# Fitting a nanobody to an HPt domain from Gilvibacter

A surface that mixes hydrocarbon with charged and polar groups poses a chemical problem: each part must either stay in water or find a partner that repays the loss of water. The largely helical site considered here, on an HPt domain-containing protein from Gilvibacter, presented such a mixture to a nanobody.

Target sequence: MEQPNLDYLKEISDGQPEVIAQFVGIIKEEFPGEFEQYQQLMKEKDWQHAAAMVHKLKHKISILGLKEGRAVAVTHEDALKGGDYQHSEAFAAVLNKIEVFLKDK

Starting nanobody: QVQLVESGGGLVQPGGSLRLSCAASGITFDVLAMGWYRQAPGKQRELVARSFIFGVTLYADSVKGRFTISRDNDKSTVYLQMNSLKPEDTAVYYCNIKELDGPEPRLLDSWGQGTQVTVSS

Predicted structure:
Amino acid sequence: MEQPNLDYLKEISDGQPEVIAQFVGIIKEEFPGEFEQYQQLMKEKDWQHAAAMVHKLKHKISILGLKEGRAVAVTHEDALKGGDYQHSEAFAAVLNKIEVFLKDK
Amino acid sequence: QVQLVESGGGLVQPGGSLRLSCAASGITFDVLAMGWYRQAPGKQRELVARSFIFGVTLYADSVKGRFTISRDNDKSTVYLQMNSLKPEDTAVYYCNIKELDGPEPRLLDSWGQGTQVTVSS
């Protein structure tokens, strides 16, 4: 079962700790609000804006090395554009992994 | 196929300025970073500046305070404003883009052909 990691961030930063710390800091600052906003949009059944938020979150999912999570995000985003929310629990599970990961940083 | 076209190089006196541009086309995946490397004759290629996703930037110590990297995401273009140029800045400057290939997740590097910057008295 895959877990969030910093491998891509380490590679694009040439392993420099200051750069990695900046990335982690930005993600920690932005992600909680993005997650909360996503949840609110889903509650309101605002599928189009929820899909836009999934698109934004996909970038954080990708850079944190969640290959399977990115595939879930792509599928969920496309489904939401058509009003189909069947992937919402799978996507929420991906976001919960990131939330847990960020608490330890 | 990603194609990178650098421009803005040339000959300049010490203390002068140049602005390098790199226009990218054929990008199909998420761009995680765009930046500039340089290589002087007989030396290893070194990072000059890199602009990352989420607004993070990195500069080589030798250029901090003199060079500024910026991006125009609408035009898929990265710029390097070079001020207070010194003879040791003489090199071929290469544009680089790092993409994340989503279907087979791996990082992909693309490089330009380079533009010559010469700083001479």
């Amino acid at each position: 079962m895959e877990q969030p990691n910093l491998d891509y961030l380490k590679e694009i930063s040439d392993g420099q700790p200051e750069v990695i710390a900046q990335f982690v800091g930005i993600i920690k600052e932005e992600f909680p609000g993005e997650f909360e906003q996503y949840q609110q949009l889903m509650k309101e059944k605002d599928w189009q804006h929820a899909a836009a938020m999934v698109h934004k979150l996909k970038h954080k999912i990708s850079i944190l090395g969640l290959k399977e999570g990115r595939a879930v995000a792509v599928t969920h985003e496309d489904a939401l554009k058509g009003g189909d929310y069947q992937h919402s629990e799978a996507f929420a599970a991906v976001l919960n992994k990131i939330e847990v990961f960020l608490k330890d940083k | 196929q990603v194609q990178l076209v650098e421009s803005g190089g040339g000959l300049v006196q010490p203390g002068g300025s140049l602005r390098l541009s790199c226009a990218a086309s054929g990008i199909t995946f998420d761009v995680l970073a765009m930046g500039w490397y340089r290589q002087a004759p007989g030396k290893q290629r070194e990072l000059v500046a890199r602009s990352f996703i989420f607004g993070v930037t990195l500069y080589a110590d030798s250029v901090k305070g003199r060079f500024t990297i910026s991006r125009d995401n609408d035009k898929s273009t990265v710029y390097l404003q070079m001020n207070s140029l010194k003879p040791e800045d003489t090199a071929v400057y290469y544009c680089n883009i790092k993409e994340l290939d989503g279907p087979e997740p791996r990082l992909l590097d693309s490089w330009g052909q380079g533009t010559q910057v010469t700083v001479s008295s």

Numbering runs sequentially along each chain, not by an antibody scheme. All structures and effects on binding were computed, not measured.

In the starting model, the nanobody's CDR1 loop met target I12, I63 and R70. CDR2 lay against target F23 and its neighbours and reached I12 and D14, while CDR3 covered target Y8, E11, I12, S62 and K67. Each candidate carried one swap made in the working design, meaning the best design up to that point.

## 1. D30->W

Binder D30, in CDR1, formed a salt bridge with target R70. Benchmarked against the starting design, the D30->W candidate ranked higher for predicted binding and became the working design. W30 lay against target H59 and I63. CDR3 gained contacts with target K67 and R70, while binder F54 left target K60 and I63. Burying a broad ring probably repaid more than the ion pair had.

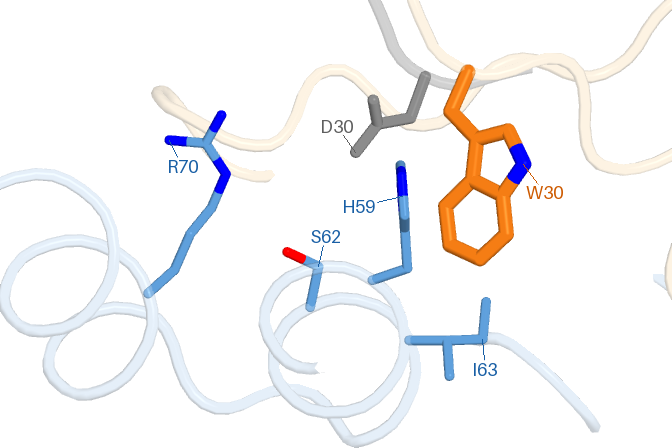
D30->W beside target H59, S62, I63 and R70, with the old side chain gray, the new one orange and target residues blue. Throughout, dashed lines are the polar contacts of just the one model drawn; a bond that most other predictions lack is treated as absent in the text.

## 2. L107->I

In CDR3, L107 touched target Y8, E11 and I12. The L107->I candidate was predicted to keep the affinity of the working design, and leucine was retained. Isoleucine still met target Y8 and E11 but no longer reached I12, which suggested that this last contact contributed little.

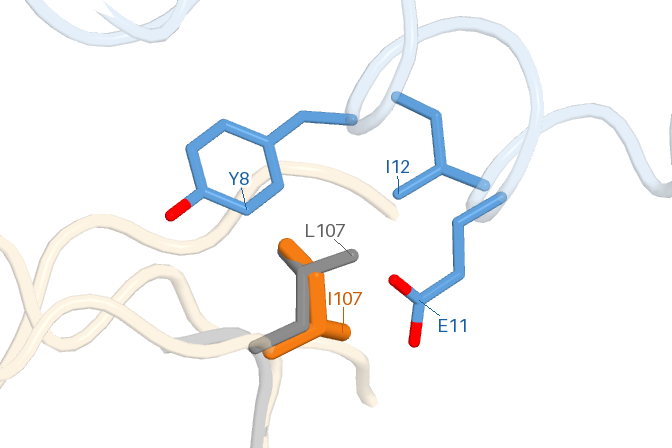
L107->I with target Y8, E11 and I12.

## 3. P103->H

P103, also in CDR3, rested against target R70. When P103->H was introduced, modelled binding was essentially unchanged, so the swap was not kept. Histidine met the same arginine, and one ring apparently served about as well as the other.

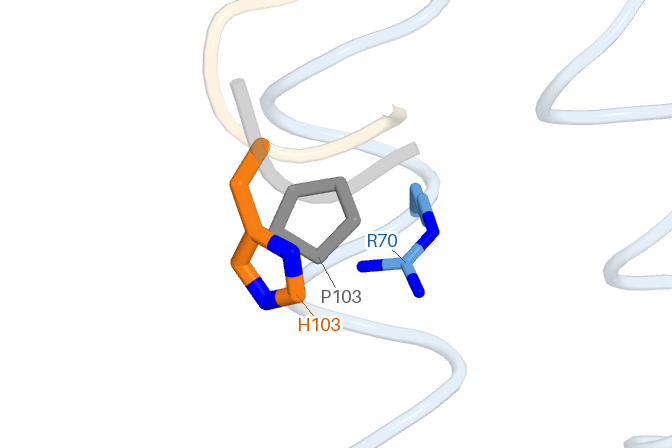
P103->H next to target R70.

## 4. W30->N

W30 covered target H59 and I63. For candidate W30->N, the prediction was a loss in affinity, and tryptophan stayed. Asparagine only grazed target H59, and binder P103 parted from target R70. Like the original aspartate, it was probably too small and polar to cover this patch.

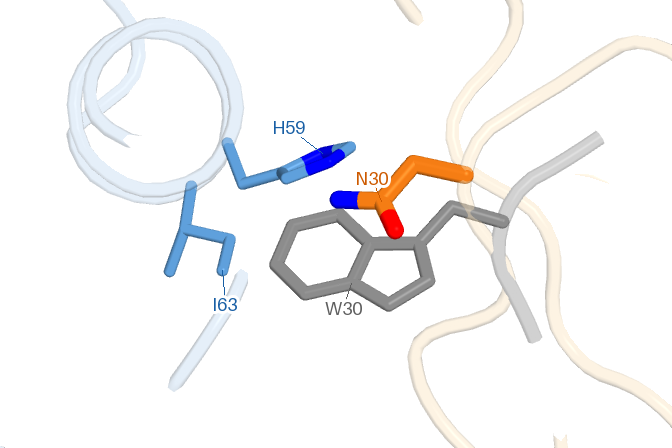
W30->N with target H59 and I63.

## 5. V56->I

V56, in CDR2, sat against target Q22 and F23. Compared with the working design, the V56->I candidate ranked higher for predicted binding and was carried forward. Isoleucine kept those contacts and reached target I26, while binder I53 gained contact with target F23. The added carbon seemed to fill nonpolar space, outweighing the loss of a backbone hydrogen bond between binder E104 and target K67.

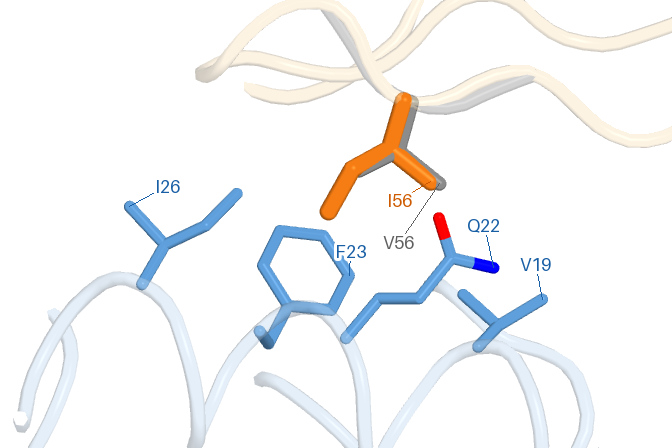
V56->I among target V19, Q22, F23 and I26.

## 6. F52->L

The ring of F52, in CDR2, contacted target I12, S13, V19 and F23. The F52->L candidate was predicted to gain affinity, and the swap joined the working design.

Leucine touched only target I12 and F23, but its surroundings rearranged. Framework residue L47 met target D14, which lost its salt bridge to binder R50. Binder K98 and L107 left target I12, K98 paired with target E11, and binder E104 regained its backbone bond to target K67. The smaller side chain may have let the loops settle more favorably.

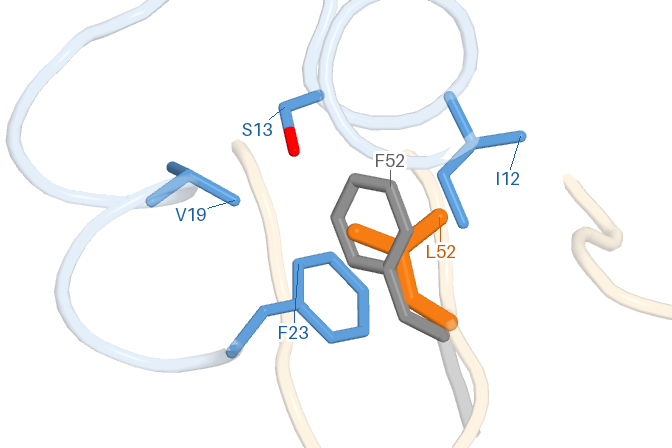
F52->L with target I12, S13, V19 and F23.

## 7. F54->I

F54, in CDR2, lay on target F23 and I26. With F54->I introduced, modelled binding was greatly weakened, and phenylalanine was retained. Isoleucine touched the same residues, but binder I53 and I56 lost target F23, and W30 lost target I63. New CDR3 contacts with target Y8 and R70 did not compensate. The ring probably helped seat its neighbours as well as itself.

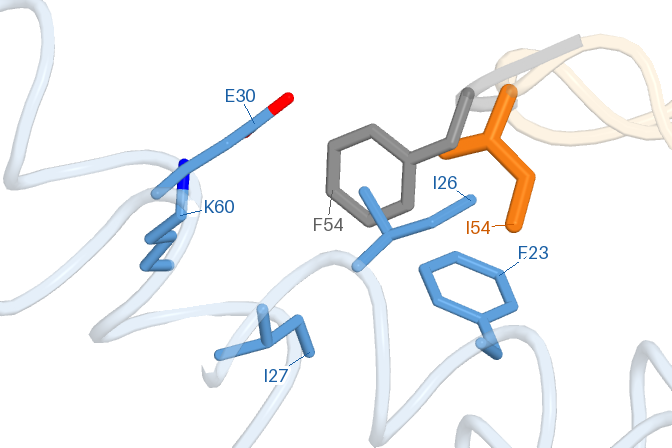
F54->I with target F23, I26, I27, E30 and K60.

## 8. L107->K

Binder L107 now contacted target Y8 and E11. Candidate L107->K showed a large computed loss in affinity and was discarded. Lysine kept both partners and added a salt bridge to E11, but binder P103 and E104 lost their contacts with target R70 and K67, respectively. Since isoleucine had been tolerated, the cost of stripping water from a charge, together with the loop's shift, may have exceeded the value of the ion pair.

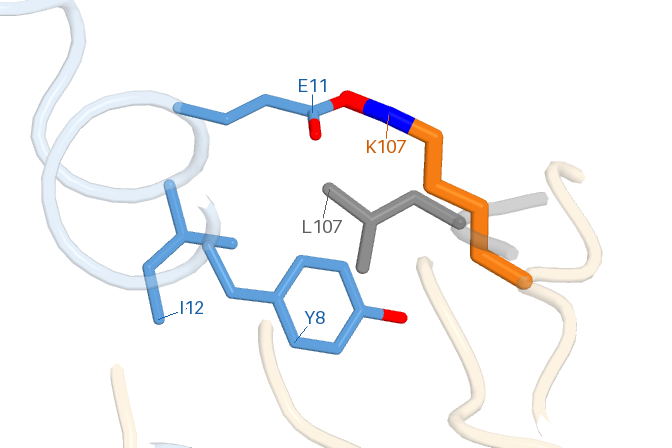
L107->K beside target Y8, E11 and I12.

## 9. P103->A

Binder P103 still leaned on target R70. Set against the working design, the P103->A candidate ranked about equally for predicted binding and was not adopted. Alanine made only glancing contact with target K67 and R70, so neither the bulk nor the rigidity of proline appeared necessary.

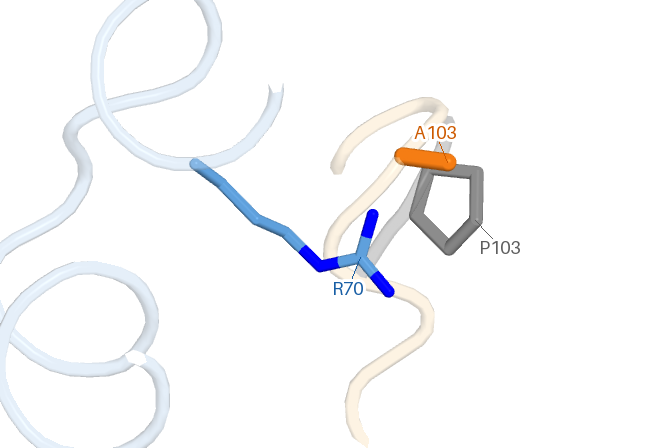
P103->A near target R70.

## 10. I53->Y

I53, in CDR2, spanned target F23 and I63. The I53->Y candidate was predicted to lose affinity, leaving the working design as it was. Tyrosine gave up both contacts for a hydrogen bond to target H59, and CDR3 traded contacts at target K67 and R70 for others at Y8 and I12. The polar bond was probably a poor exchange for nonpolar packing.

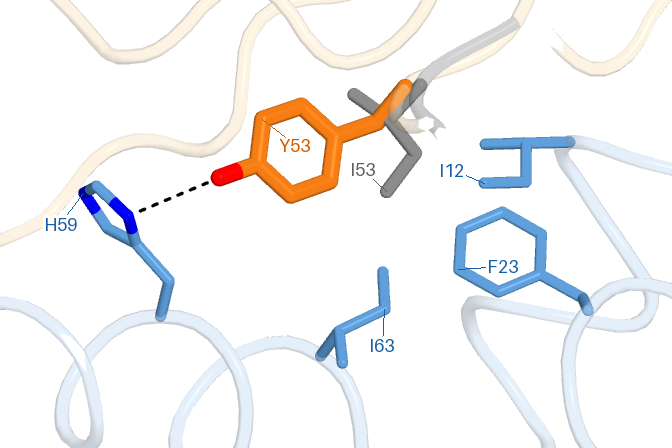
I53->Y with target I12, F23, H59 and I63.

## 11. I56->S

Binder I56 lay across target Q22, F23 and I26. When I56->S was introduced, predicted binding fell sharply, and isoleucine stayed. Serine made only a hydrogen bond to target Q22, while binder L47 lost target D14 and K98 lost its salt bridge to target E11. The preference for isoleucine over both valine and serine suggested that this position rewarded nonpolar bulk.

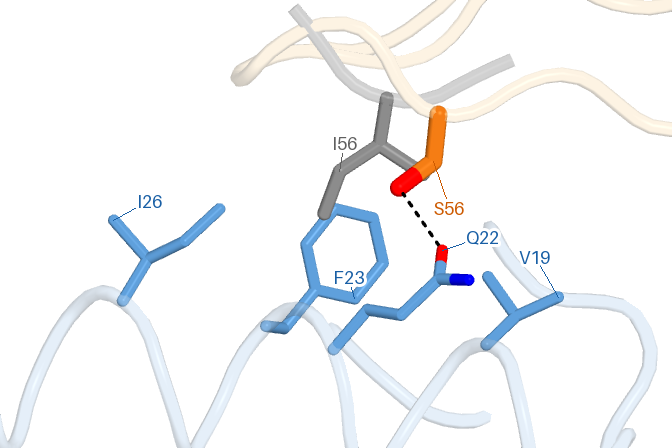
I56->S among target V19, Q22, F23 and I26.

## 12. L58->Y

L58, in CDR2, touched Q16 in a target loop. For candidate L58->Y, the computed result was a loss in affinity, and the swap was dropped. Tyrosine additionally reached target V19, and binder A33 and K98 met target I12. At target D14, a hydrogen bond from binder Y37 replaced the contact with L47. These mostly added contacts did not explain the loss.

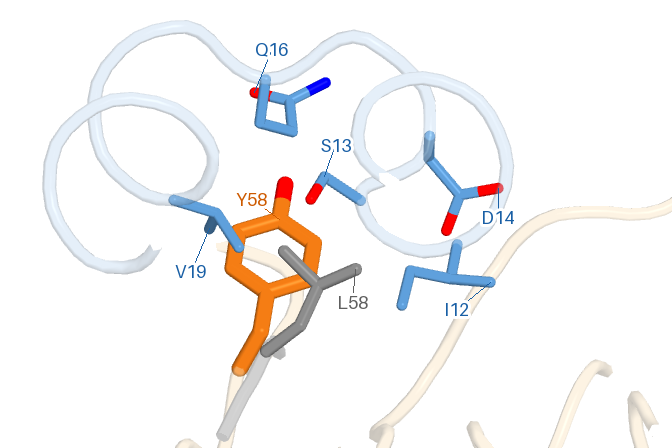
L58->Y with target I12, S13, D14, Q16 and V19.

## 13. L100->I

L100, in CDR3, nestled among target Y8, S62 and I63. Benchmarked against the working design, the L100->I candidate ranked lower for predicted binding and was set aside. Isoleucine no longer reached target I63, the loop's contacts with target K67 and R70 shifted, and binder L58 left target Q16. Because the two side chains are isomers, the likely cause was shape: isoleucine branches closer to the backbone.

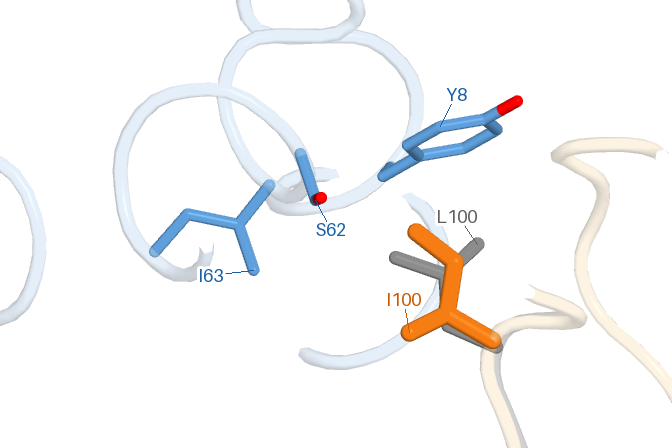
L100->I with target Y8, S62 and I63.

## 14. P103->Q

The only partner of binder P103 was target R70. The P103->Q candidate was predicted to match the affinity of the working design, which kept its proline. Glutamine merely brushed target K67 and R70, and its amide could presumably remain in water at little cost.

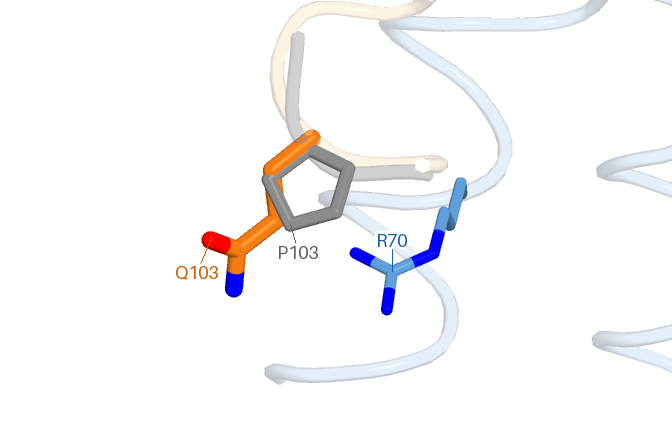
P103->Q beside target R70.

## 15. L100->N

Binder L100 presented hydrocarbon to target Y8, S62 and I63. Introducing L100->N greatly weakened modelled binding, so leucine remained. Asparagine formed hydrogen bonds to target Y8 and S62 but lost I63, and binder K98 lost its salt bridge to target E11. Both replacements at this position had given up I63, and the larger penalty here plausibly came from also burying a polar group.

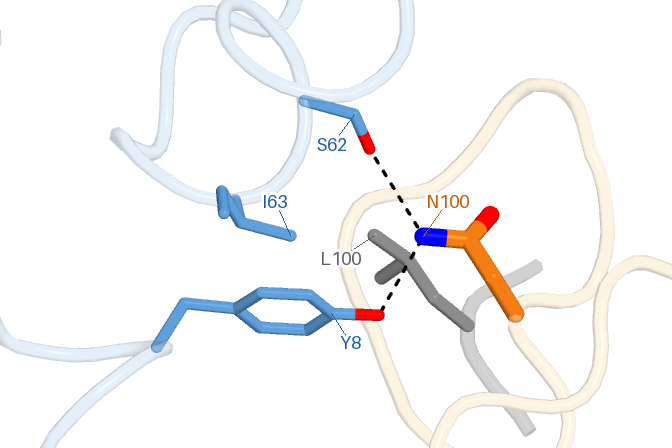
L100->N among target Y8, S62 and I63.

## 16. L58->F

Binder L58 remained against target Q16. Candidate L58->F gave a predicted loss in affinity and was not kept. Phenylalanine touched target Q16 and V19, as tyrosine had, with no changes elsewhere. The contacts again offered no explanation, although the shared outcome pointed to the aromatic ring more than to tyrosine's hydroxyl.

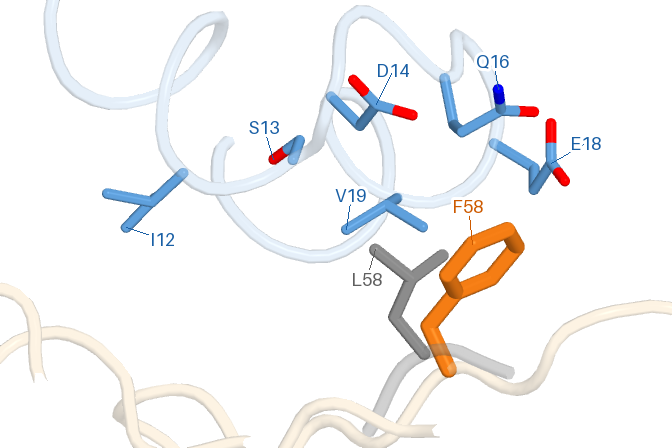
L58->F with target residues including D14, Q16, E18 and V19.

## 17. P103->Y

The ring of binder P103 abutted target R70. Compared with the working design, the P103->Y candidate ranked about equally for predicted binding, and proline stayed. Tyrosine lay against the same arginine. With small, polar and aromatic replacements all tolerated, this side chain seemed to bear little of the load.

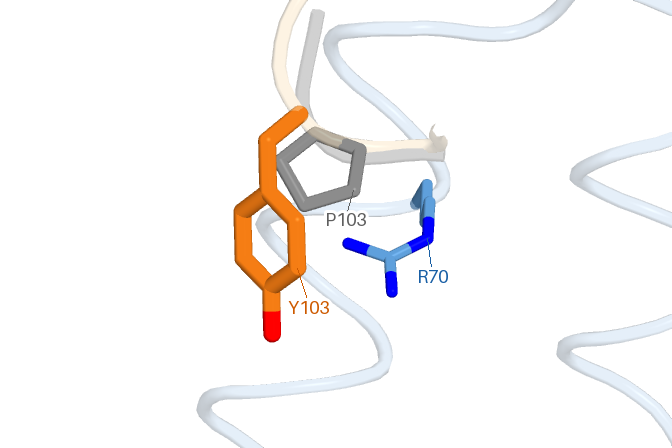
P103->Y next to target R70.

## 18. R50->A

R50, in CDR2, donated a hydrogen bond to the backbone of target I12. The R50->A candidate was predicted to keep about the same affinity and was not carried forward. Alanine had no lasting target contact, and the polar links to target E11 and K67 lapsed, while binder I53 gained target I12. Either that packing compensated, or the lost bonds had been worth little.

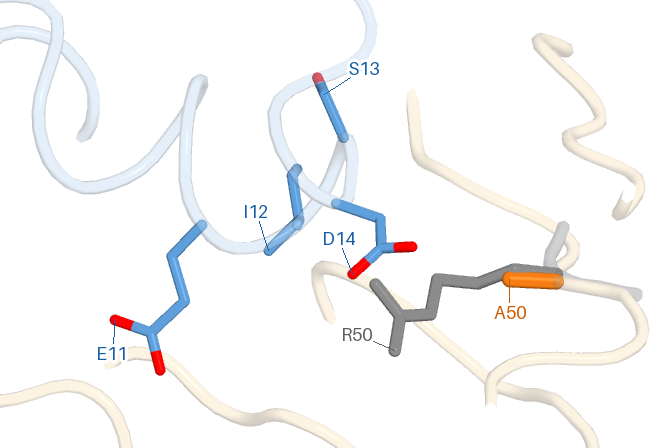
R50->A with target E11, I12, S13 and D14.

## 19. L32->I

L32, in CDR1, bridged target I12 and I63. When L32->I was introduced, computed binding was essentially unchanged, and leucine was retained. Isoleucine held both contacts, and binder A33 also met target I12. Unlike position 100, this position apparently had room for either branching pattern.

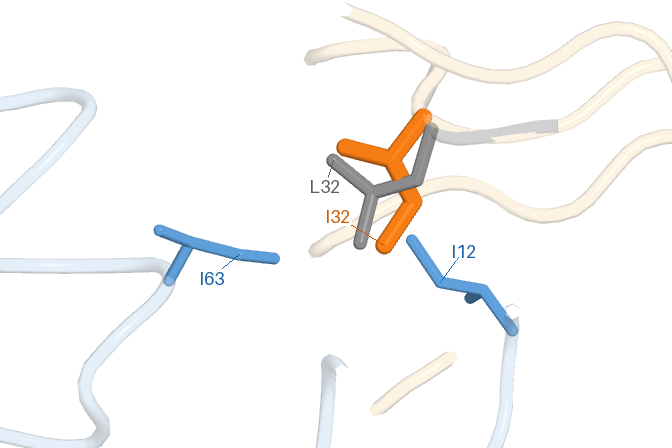
L32->I with target I12 and I63.

## The final design

The best design was candidate 6, which carried D30->W/F52->L/V56->I. It ranked far above the starting nanobody for predicted binding, and its interface was modelled with confidence.

Final sequence: QVQLVESGGGLVQPGGSLRLSCAASGITFWVLAMGWYRQAPGKQRELVARSLIFGITLYADSVKGRFTISRDNDKSTVYLQMNSLKPEDTAVYYCNIKELDGPEPRLLDSWGQGTQVTVSS

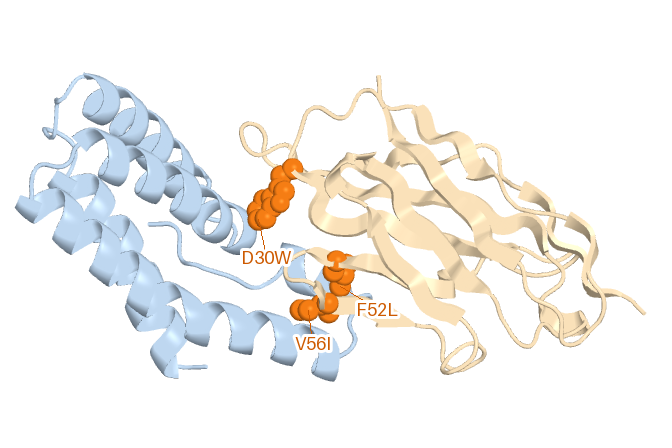
The final complex, with the target pale blue, the binder pale orange and the side chains that differ from the start as orange spheres.

## What this target wanted from a binder

The predictions favored well-fitted nonpolar side chains over target Y8, I12, F23, I26, H59 and I63. On the binder, that meant tryptophan at 30, phenylalanine at 54, isoleucine at 53 and 56, and leucine at 52 and 100. Larger was not always better, since leucine outranked the aromatic residues at both 52 and 58. Binder positions 32 and 107 accepted either leucine or isoleucine, 50 tolerated alanine, and 103 accepted every replacement tried.

The predictions disfavored small polar residues at binder positions 30, 56 and 100, tyrosine at 53, lysine at 107, and isoleucine at 54 or 100. Wherever a replacement traded a fitted hydrophobic side chain for a hydrogen bond or salt bridge of its own, predicted binding fell.